The binder covers a surface made of two neighbouring patches: a pair of short strands joined by a turn, and a helix whose exposed hydrophobic side chains are flanked by charged ones. They belong to a dATP/dGTP diphosphohydrolase N-terminal domain-containing protein from Marinomonas. Nothing here is measured; all structures and effects on binding are a model's predictions.

Target sequence: MVTINSESKIAPTWFKSDRDESGDVEWLLKPLSGLEFMQVQSGASINSEGHFTYSGQAMRDALRFAIQNWKGFFDAEGKPIEYSQHMLNLVKQKYLVEVFNEIINRAFIREYEEKN

Starting minibinder, 70 residues: SREAIVRGFEENFDKTIELAEKYGVPPGEALELLLDRIEAVLAARGLDSPDYREAVEELRERVAEYIANN

The two are predicted to dock like this:
């Protein structure tokens, strides 16, 4: 018997960036659904050094699926910038790679929670 | 290649244990999830051969041995 628990959706939780020297940058991340994770994994491979690598599209998909909000981004006048998926285009790669890795780590571990 | 599969397991072994401890997951079950992830990559790339299946089987035996000893 396979059950789908509509109440098992895990609420998004905040992730604090280690790449931000000010300590202000945080990301609100929801877990990837099974279909979302499958789509991201379709762009994965294992290189000759044993590392998982992802296509640029897989990385963009994961970021778009998981990121719900952010904190710690400000305009020149010091006013908080509201999150939108479009605004991710302005974020430096070091932050995006960090967040992507956290999204994947959370998706990987949540498969254990879903089995149990 | 099968060497890449084995290397994928070996290079991610310690990280998988660390991640398991961070989230309160039994390390042996996290290692089984690592193998599931490797198999998913193989399936997504259409890689299905006796060599790959044998490599994954050998790694599952290594995980079973880890669980028995830890």
């Amino acid at each position: 018997m396979v059950t789908i628990n509509s109440e098992s959706k895990i609420a998004p939780t905040w992730f604090k960036s280690d790449r931000d020297e000010s300590g202000d940058v945080e990301w609100l991340l929801k877990p990837l659904s099974g279909l979302e994770f499958m789509q991201v994994q379709s762009g994965a491979s294992i290189n000759s050094e044993g590392h998982f690598t992802y296509s640029g599209q897989a990385m963009r998909d994961a970021l778009r699926f998981a990121i719900q909000n952010w904190k710690g981004f400000f305009d020149a006048e010091g006013k908080p910038i509201e999150y939108s998926q479009h605004m991710l285009n302005l974020v430096k790669q070091k932050y995006l790679v960090e967040v992507f890795n956290e999204i994947i780590n959370r998706a990987f571990i949540r498969e254990y929670e879903e089995k149990n | 290649s099968r060497e890449a599969i084995v290397r994928g397991f070996e290079e991610n072994f310690d990280k998988t244990i660390e991640l398991a401890e961070k989230y309160g997951v039994p390390p042996g079950e996290a290692l089984e999830l690592l193998l599931d992830r490797i198999e998913a990559v193989l399936a997504a790339r259409g890689l299905d051969s006796p060599d790959y299946r044998e490599a994954v089987e050998e790694l599952r035996e290594r995980v079973a041995e880890y669980i028995a000893n830890n």

Every substitution is in the binder. Each design is made from and compared with the working design, the best so far, and its substitutions carry forward only if the modelled interface improves.

## Design 1

Q: What does Glu11Asn + Leu19Tyr + Leu34Tyr do?

A: The modelled interface deteriorates. Tyr19, in helix 1, adds hydrogen bonds to the target backbone at Asn105 and Arg106, and Tyr34 stays against target Phe52. However, Asn11 leaves target Gly50, and unchanged binder residues lose packing on target Phe52, Phe108 and Tyr112, which may outweigh the new bonds.

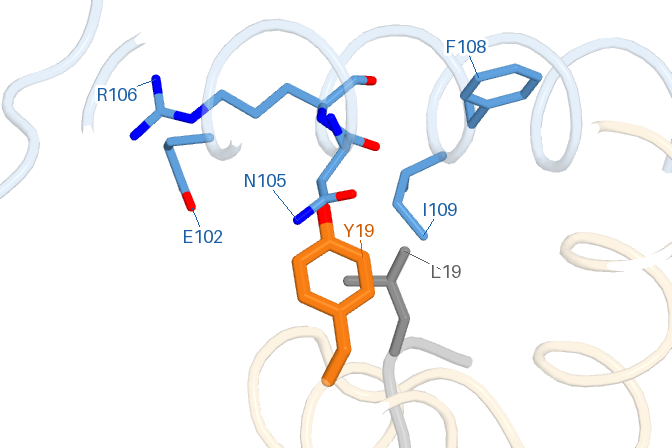
Leu19Tyr near target Asn105, Arg106 and Ile109, with the old side chain gray, the new one orange and target residues blue. The close-ups each come from a single predicted structure, whose polar contacts are dashed; the discussion ignores those that don't recur across predictions.

## Design 2

Q: How does Arg7His + Asp36Tyr + Arg37Glu fare?

A: The modelled interface deteriorates sharply, and the binder cannot be placed reliably. Previously, Arg7 hydrogen-bonds to the backbone of target Ser48, Asp36 pairs with target Lys115, and Arg37 bonds to target Tyr54. Replacing all three, with a charge reversal at 37, probably removes too much polar anchoring.

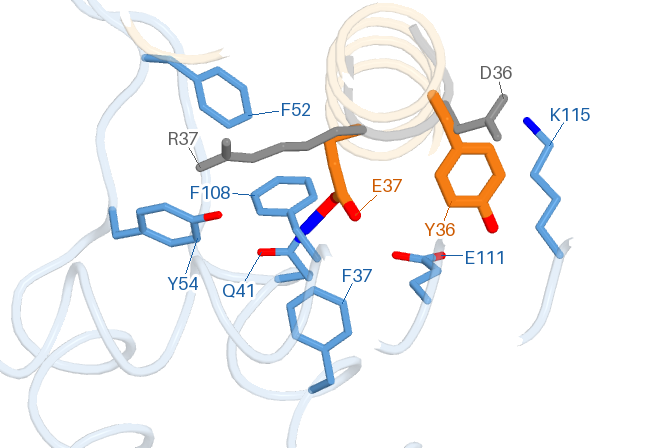
Arg37Glu and Asp36Tyr with target Phe52, Tyr54, Glu111 and Lys115.

## Design 3

Q: What follows from Lys22Arg + Tyr23Phe + Arg45Lys?

A: The modelled interface improves, making this the working design. In helix 1, Arg22 forms a salt bridge with target Glu102, which lysine only grazes, despite the nearby positive charge of target Arg106. Phe23 keeps target Ile109 and adds packing on Arg106. In helix 2, Lys45 gains a hydrogen bond to target Ser45. Any of the three may contribute.

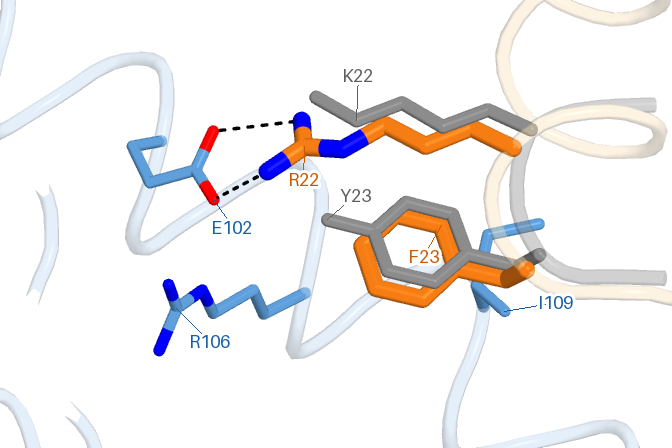
Tyr23Phe and Lys22Arg with target Glu102, Arg106 and Ile109.

## Design 4

Q: What about Ile5Leu + Glu29Asp?

A: With this pair the modelled interface deteriorates. Leu5 just brushes target Ile46, and Asp29 rests on target Tyr112 as glutamate does. Binder Arg37 loses target Phe108, but the contacts give no clear cause.

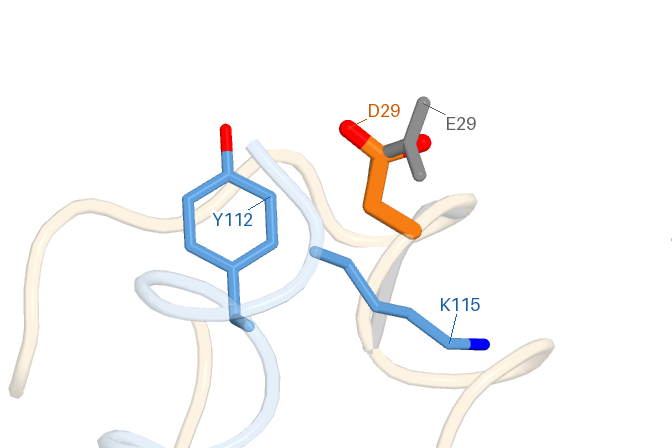
Glu29Asp with target Tyr112 and Lys115.

## Design 5

Q: What is the effect of Asn12Phe + Glu29Ile?

A: A large deterioration of the modelled interface. Phe12 still meets target Phe52, but its ring cannot make asparagine's hydrogen bond to the backbone of target Gly50. Ile29 keeps target Tyr112. The binder shifts, and its Arg7 leaves the target's turn, perhaps to accommodate the bulky ring.

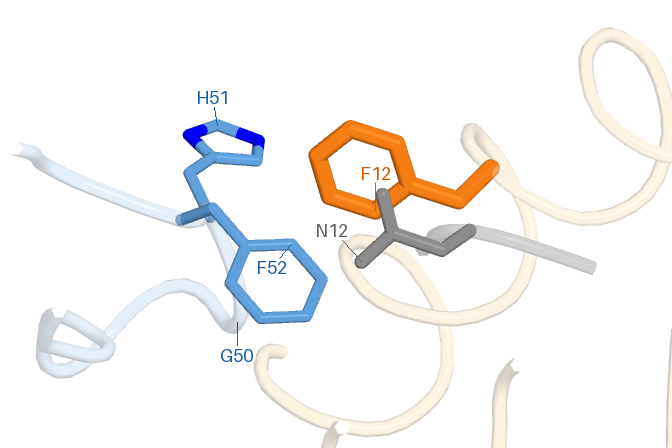
Asn12Phe with target Gly50, His51 and Phe52.

## Design 6

Q: How does Val25Ile + Lys45Gln compare?

A: The modelled interface holds about level. In the binder's loop, Ile25 trades target Ile109 for Phe108 while keeping Tyr112. Gln45 hydrogen-bonds to the backbone of target Ile46 instead of to Ser45. These exchanges, and others along helix 1, appear to cancel.

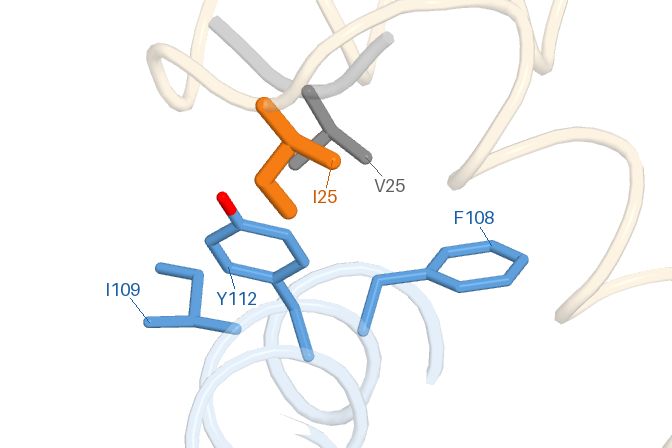
Val25Ile with target Phe108, Ile109 and Tyr112.

## Design 7

Q: What happens with Leu19Ile + Ala30Met + Lys45Phe?

A: The modelled interface deteriorates badly, leaving no trustworthy binding position. Leu19 and Ala30 originally face target Phe108, where a differently branched or much longer side chain may not fit. Phenylalanine also cannot supply lysine's hydrogen bond to target Ser45.

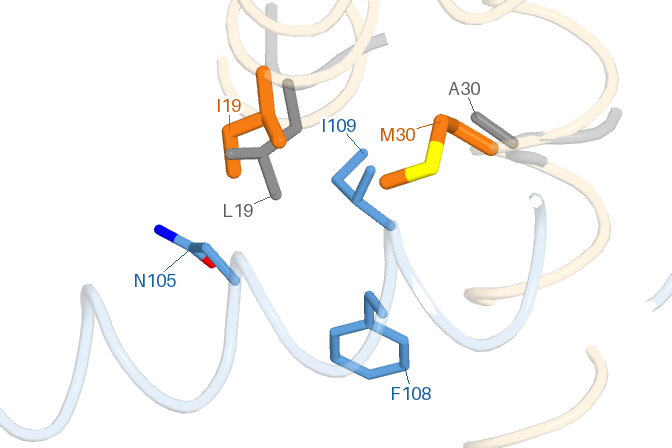
Leu19Ile and Ala30Met with target Asn105, Phe108 and Ile109.

## Design 8

Q: And Asn12Lys + Leu33Ile + Arg37Lys?

A: The modelled interface is about as good as before, though the binder shifts. Lys12 swaps a hydrogen bond to target Gly50 for one to Asn105. Lys37 gives up target Phe52 and Tyr54 but forms a salt bridge with Glu111, while Ile33 retains only target Tyr112. New polar contacts plausibly offset lost packing.

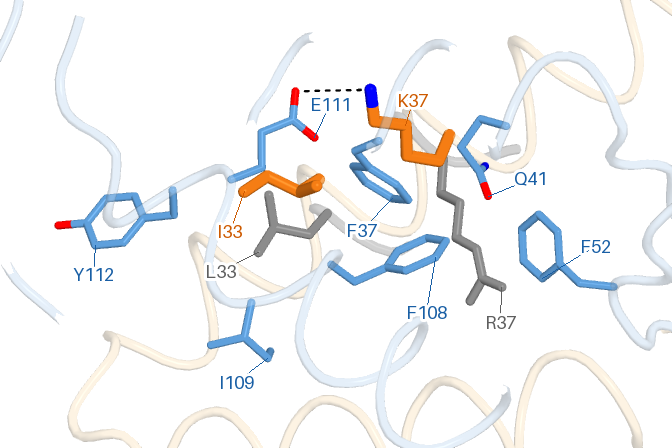
Arg37Lys and Leu33Ile with target Phe108, Glu111 and Tyr112.

## Design 9

Q: Where does Arg7Ile + Arg22Gln lead?

A: The modelled interface deteriorates. Ile7 lies against the target's turn but cannot hydrogen-bond to Ser48 there, and neutral Gln22 loses the salt bridge to target Glu102. Either loss could matter.

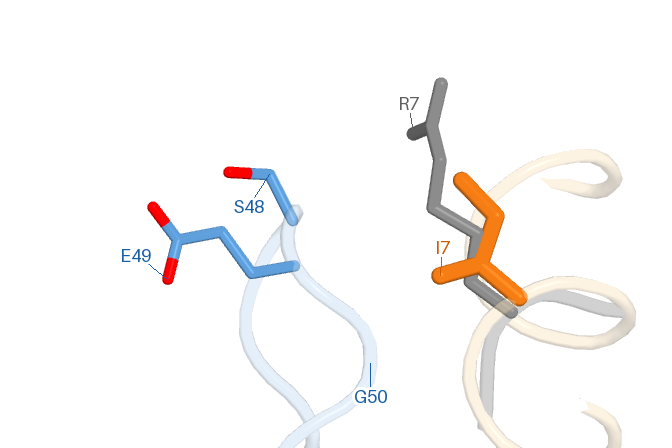
Arg7Ile with target Ser48, Glu49 and Gly50.

## Design 10

Q: What comes of Leu33Gln + Leu34Tyr + Arg37Tyr?

A: These helix 2 substitutions make the modelled interface deteriorate steeply. Leu33 fits against target Phe108, Glu111 and Tyr112, whereas polar Gln33 hardly engages. Both tyrosines keep target Phe52 and Phe108, but position 37 no longer bonds to target Tyr54. Added rings apparently cannot compensate.

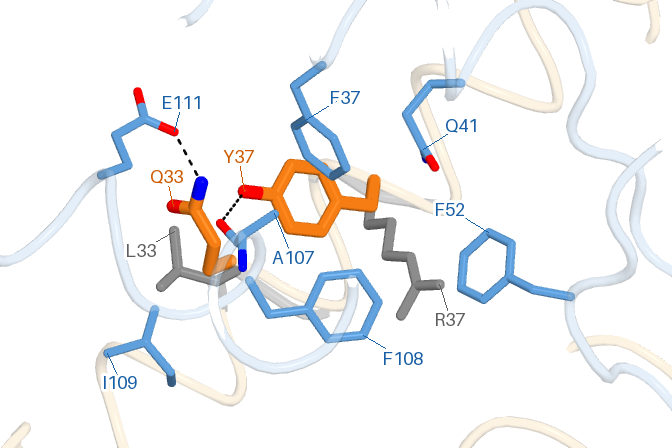
Arg37Tyr and Leu33Gln with target Phe37, Phe52, Phe108 and Glu111.

## Design 11

Q: How does Arg7Tyr + Phe23Leu + Leu34Met turn out?

A: The modelled interface deteriorates so far that no dependable arrangement emerges. The replaced residues touch the target's turn (Arg7), its Arg106 and Ile109 (Phe23), and its Phe52 and Phe108 (Leu34). Disturbing all three areas may be too much, though none can be singled out.

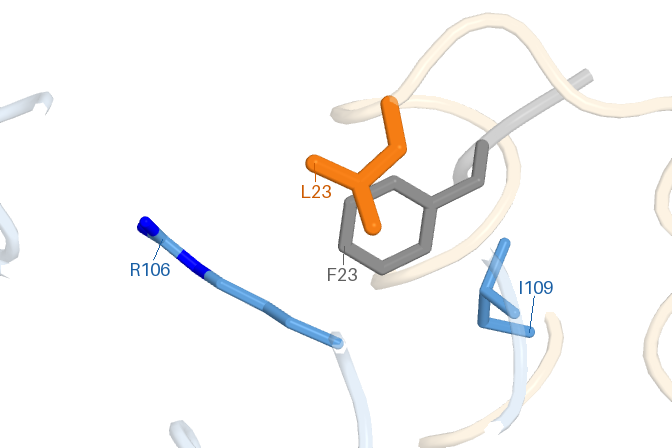
Phe23Leu with target Arg106 and Ile109.

## Design 12

Q: What does Leu19Glu + Phe23Met + Glu29Gln bring?

A: A deterioration in the modelled interface. Positions 19 and 23 both lose steady contact with the target helix, and binder Arg22 loses its salt bridge, while Gln29 stays on target Tyr112. Charged glutamate is probably ill suited to leucine's place beside target Phe108.

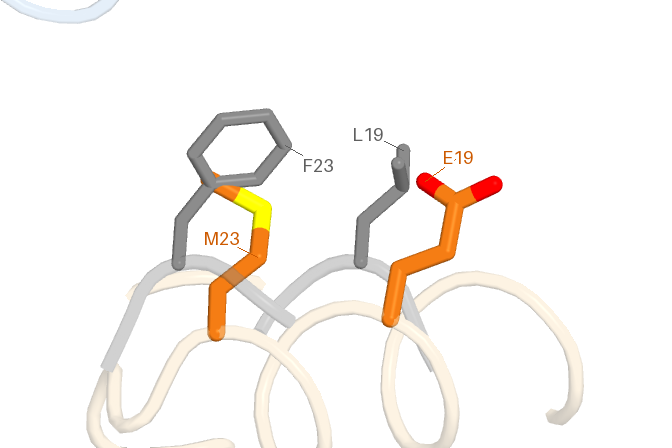
Leu19Glu and Phe23Met, with the old binder laid onto the new pose.

## Design 13

Q: What happens with Ile5Leu + Asn12Gln?

A: The modelled interface improves, and both substitutions join the working design. Leu5 reaches target Ser48, where isoleucine has no lasting contact. The longer Gln12 keeps target Phe52 but drops the bond to Gly50. Along helix 1, Arg7 releases the turn, while Ala4 meets target Glu49 and Phe9 covers target Ile46 and Gly50. This repacking may explain the gain; since Ile5Leu also appears in design 4, Gln12 or the pairing seems important.

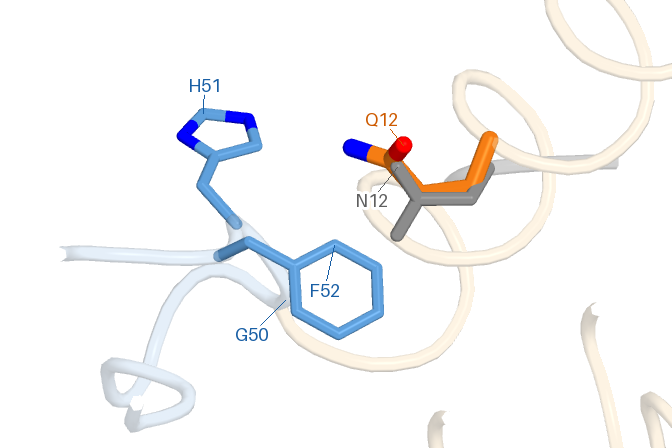
Asn12Gln with target Gly50, His51 and Phe52.

## Design 14

Q: What is the result of Glu29Asp + Glu32Ala + Arg62Met?

A: Little changes in the modelled interface. Asp29 preserves the packing on target Tyr112, and positions 32 and 62, in helices 2 and 3, have no steady target partner before or after.

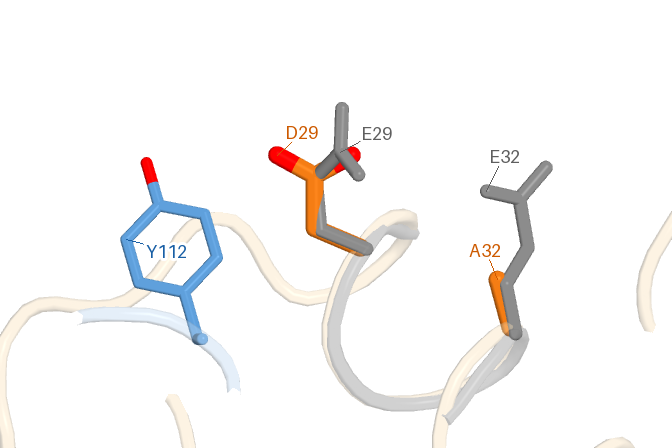
Glu29Asp and Glu32Ala with target Tyr112.

## Design 15

Q: How does Phe9Leu + Glu21Arg + Glu29Asp fare?

A: The modelled interface stays much the same. The smaller Leu9 keeps target Gly50 but loses Ile46, position 21 remains out of contact, and Asp29 keeps target Tyr112. Binder Tyr52 gains a hydrogen bond to the backbone of target Asn47.

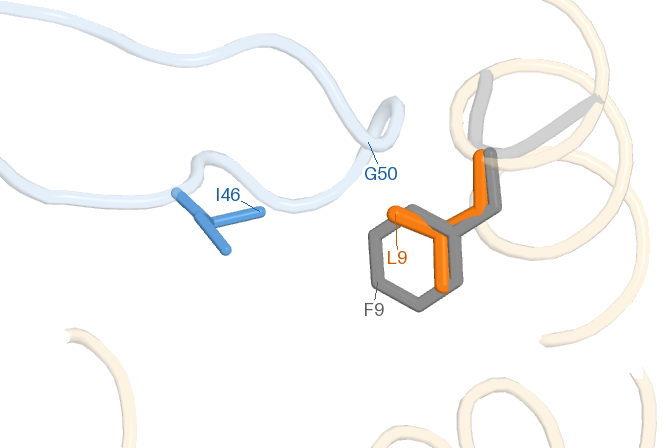
Phe9Leu with target Ile46 and Gly50.

## Design 16

Q: What about Gly8Ala + Arg37Gln + Lys45Ser?

A: Here the modelled interface deteriorates greatly. Gln37 retains packing on target Phe52 and Phe108 but not the bond to Tyr54. The short serine bonds to target Ser45 instead of the backbone of target Ser42. Ala8 adds a methyl against target Gly50, possibly nudging helix 1, whose Phe9 loses target Ile46.

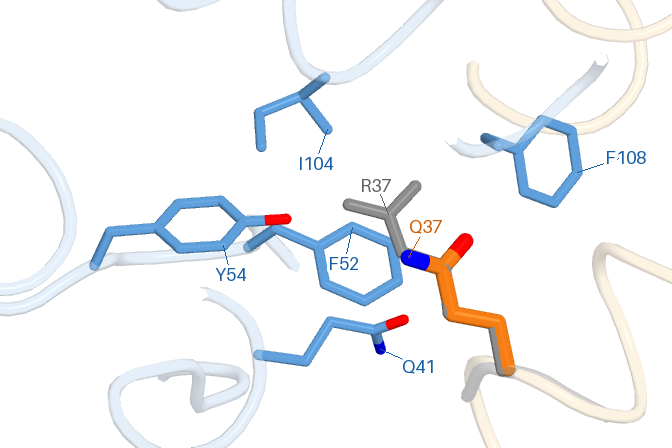
Arg37Gln with target Phe52, Tyr54 and Phe108.

## Design 17

Q: What does Arg22Met + Val25Ala do?

A: It makes the modelled interface deteriorate severely. Uncharged Met22 cannot pair with target Glu102, and Ala25 keeps target Tyr112 but falls short of Ile109. Binder Thr16 and Leu19 also leave target Phe108, suggesting that helix 1 loosens more widely.

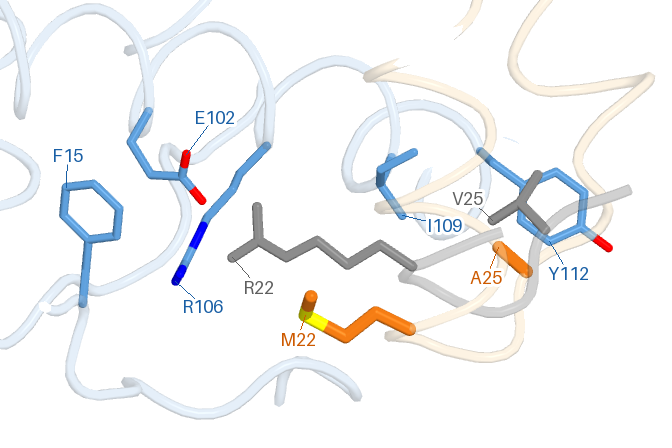
Val25Ala and Arg22Met with target Glu102, Ile109 and Tyr112.

## Design 18

Q: And Phe9Leu + Glu32Ala?

A: The modelled interface is essentially unchanged. Leu9 only skims target Gly50 and Ala32 stays clear of the target, so the ring at position 9 seems dispensable.

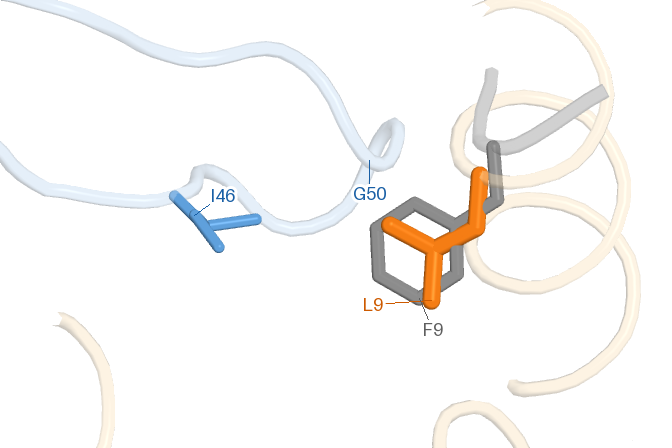
Phe9Leu beside target Ile46 and Gly50.

## Design 19

Q: How does Glu29Asp + Leu42Met compare?

A: The modelled interface neither improves nor deteriorates appreciably. Asp29 keeps target Tyr112. Met42, in helix 2, largely withdraws from target Ile46, but binder Leu47 and Tyr52 now pack there, perhaps compensating.

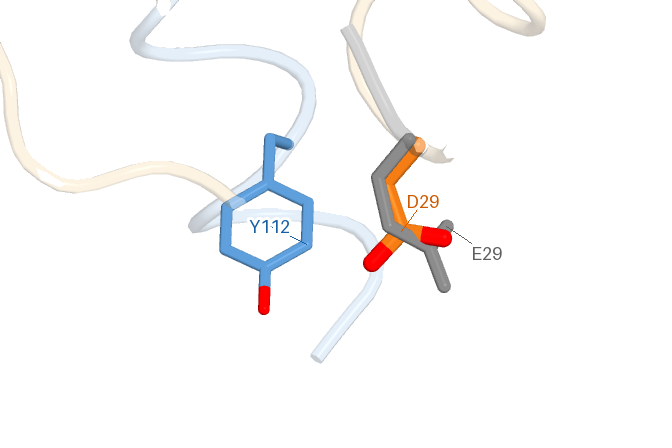
Glu29Asp with target Tyr112.

## What this target wants

Design 13 is the best overall. It carries Ile5Leu + Asn12Gln + Lys22Arg + Tyr23Phe + Arg45Lys, and its confidently modelled interface is far better than the starting one.

Final sequence: SREALVRGFEEQFDKTIELAERFGVPPGEALELLLDRIEAVLAAKGLDSPDYREAVEELRERVAEYIANN

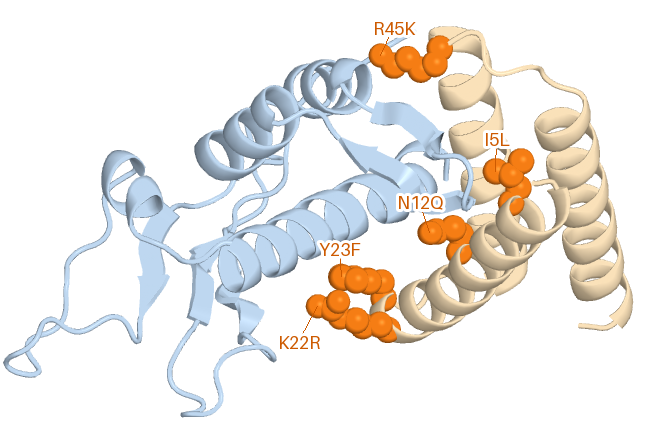
The final complex, target pale blue and binder pale orange, with side chains that differ from the start as orange spheres.

Against the target helix, the predictions favor hydrophobic binder residues (Leu19, Phe23, Val25 and Leu33) covering target Phe108, Ile109 and Tyr112. Complementary charges flank them: binder Arg22 meets target Glu102, and binder Asp36 meets target Lys115.

Against the strands and turn, they favor nonpolar packing from binder Leu5, Leu34, Ile38 and Val41, with Gln12 on target Phe52. Long hydrogen-bond donors suit binder positions 37 and 45, with Arg37 spanning both patches. Leucine at 9, aspartate at 29 and alanine at 32 appear tolerated.

The predictions disfavor designs that remove the positive charge at binder position 22 or 37, put polar side chains at 19 or 33, shrink 25, or place a ring at 12 or extra bulk at 30. Because the substitutions come in groups, each of these preferences remains an inference.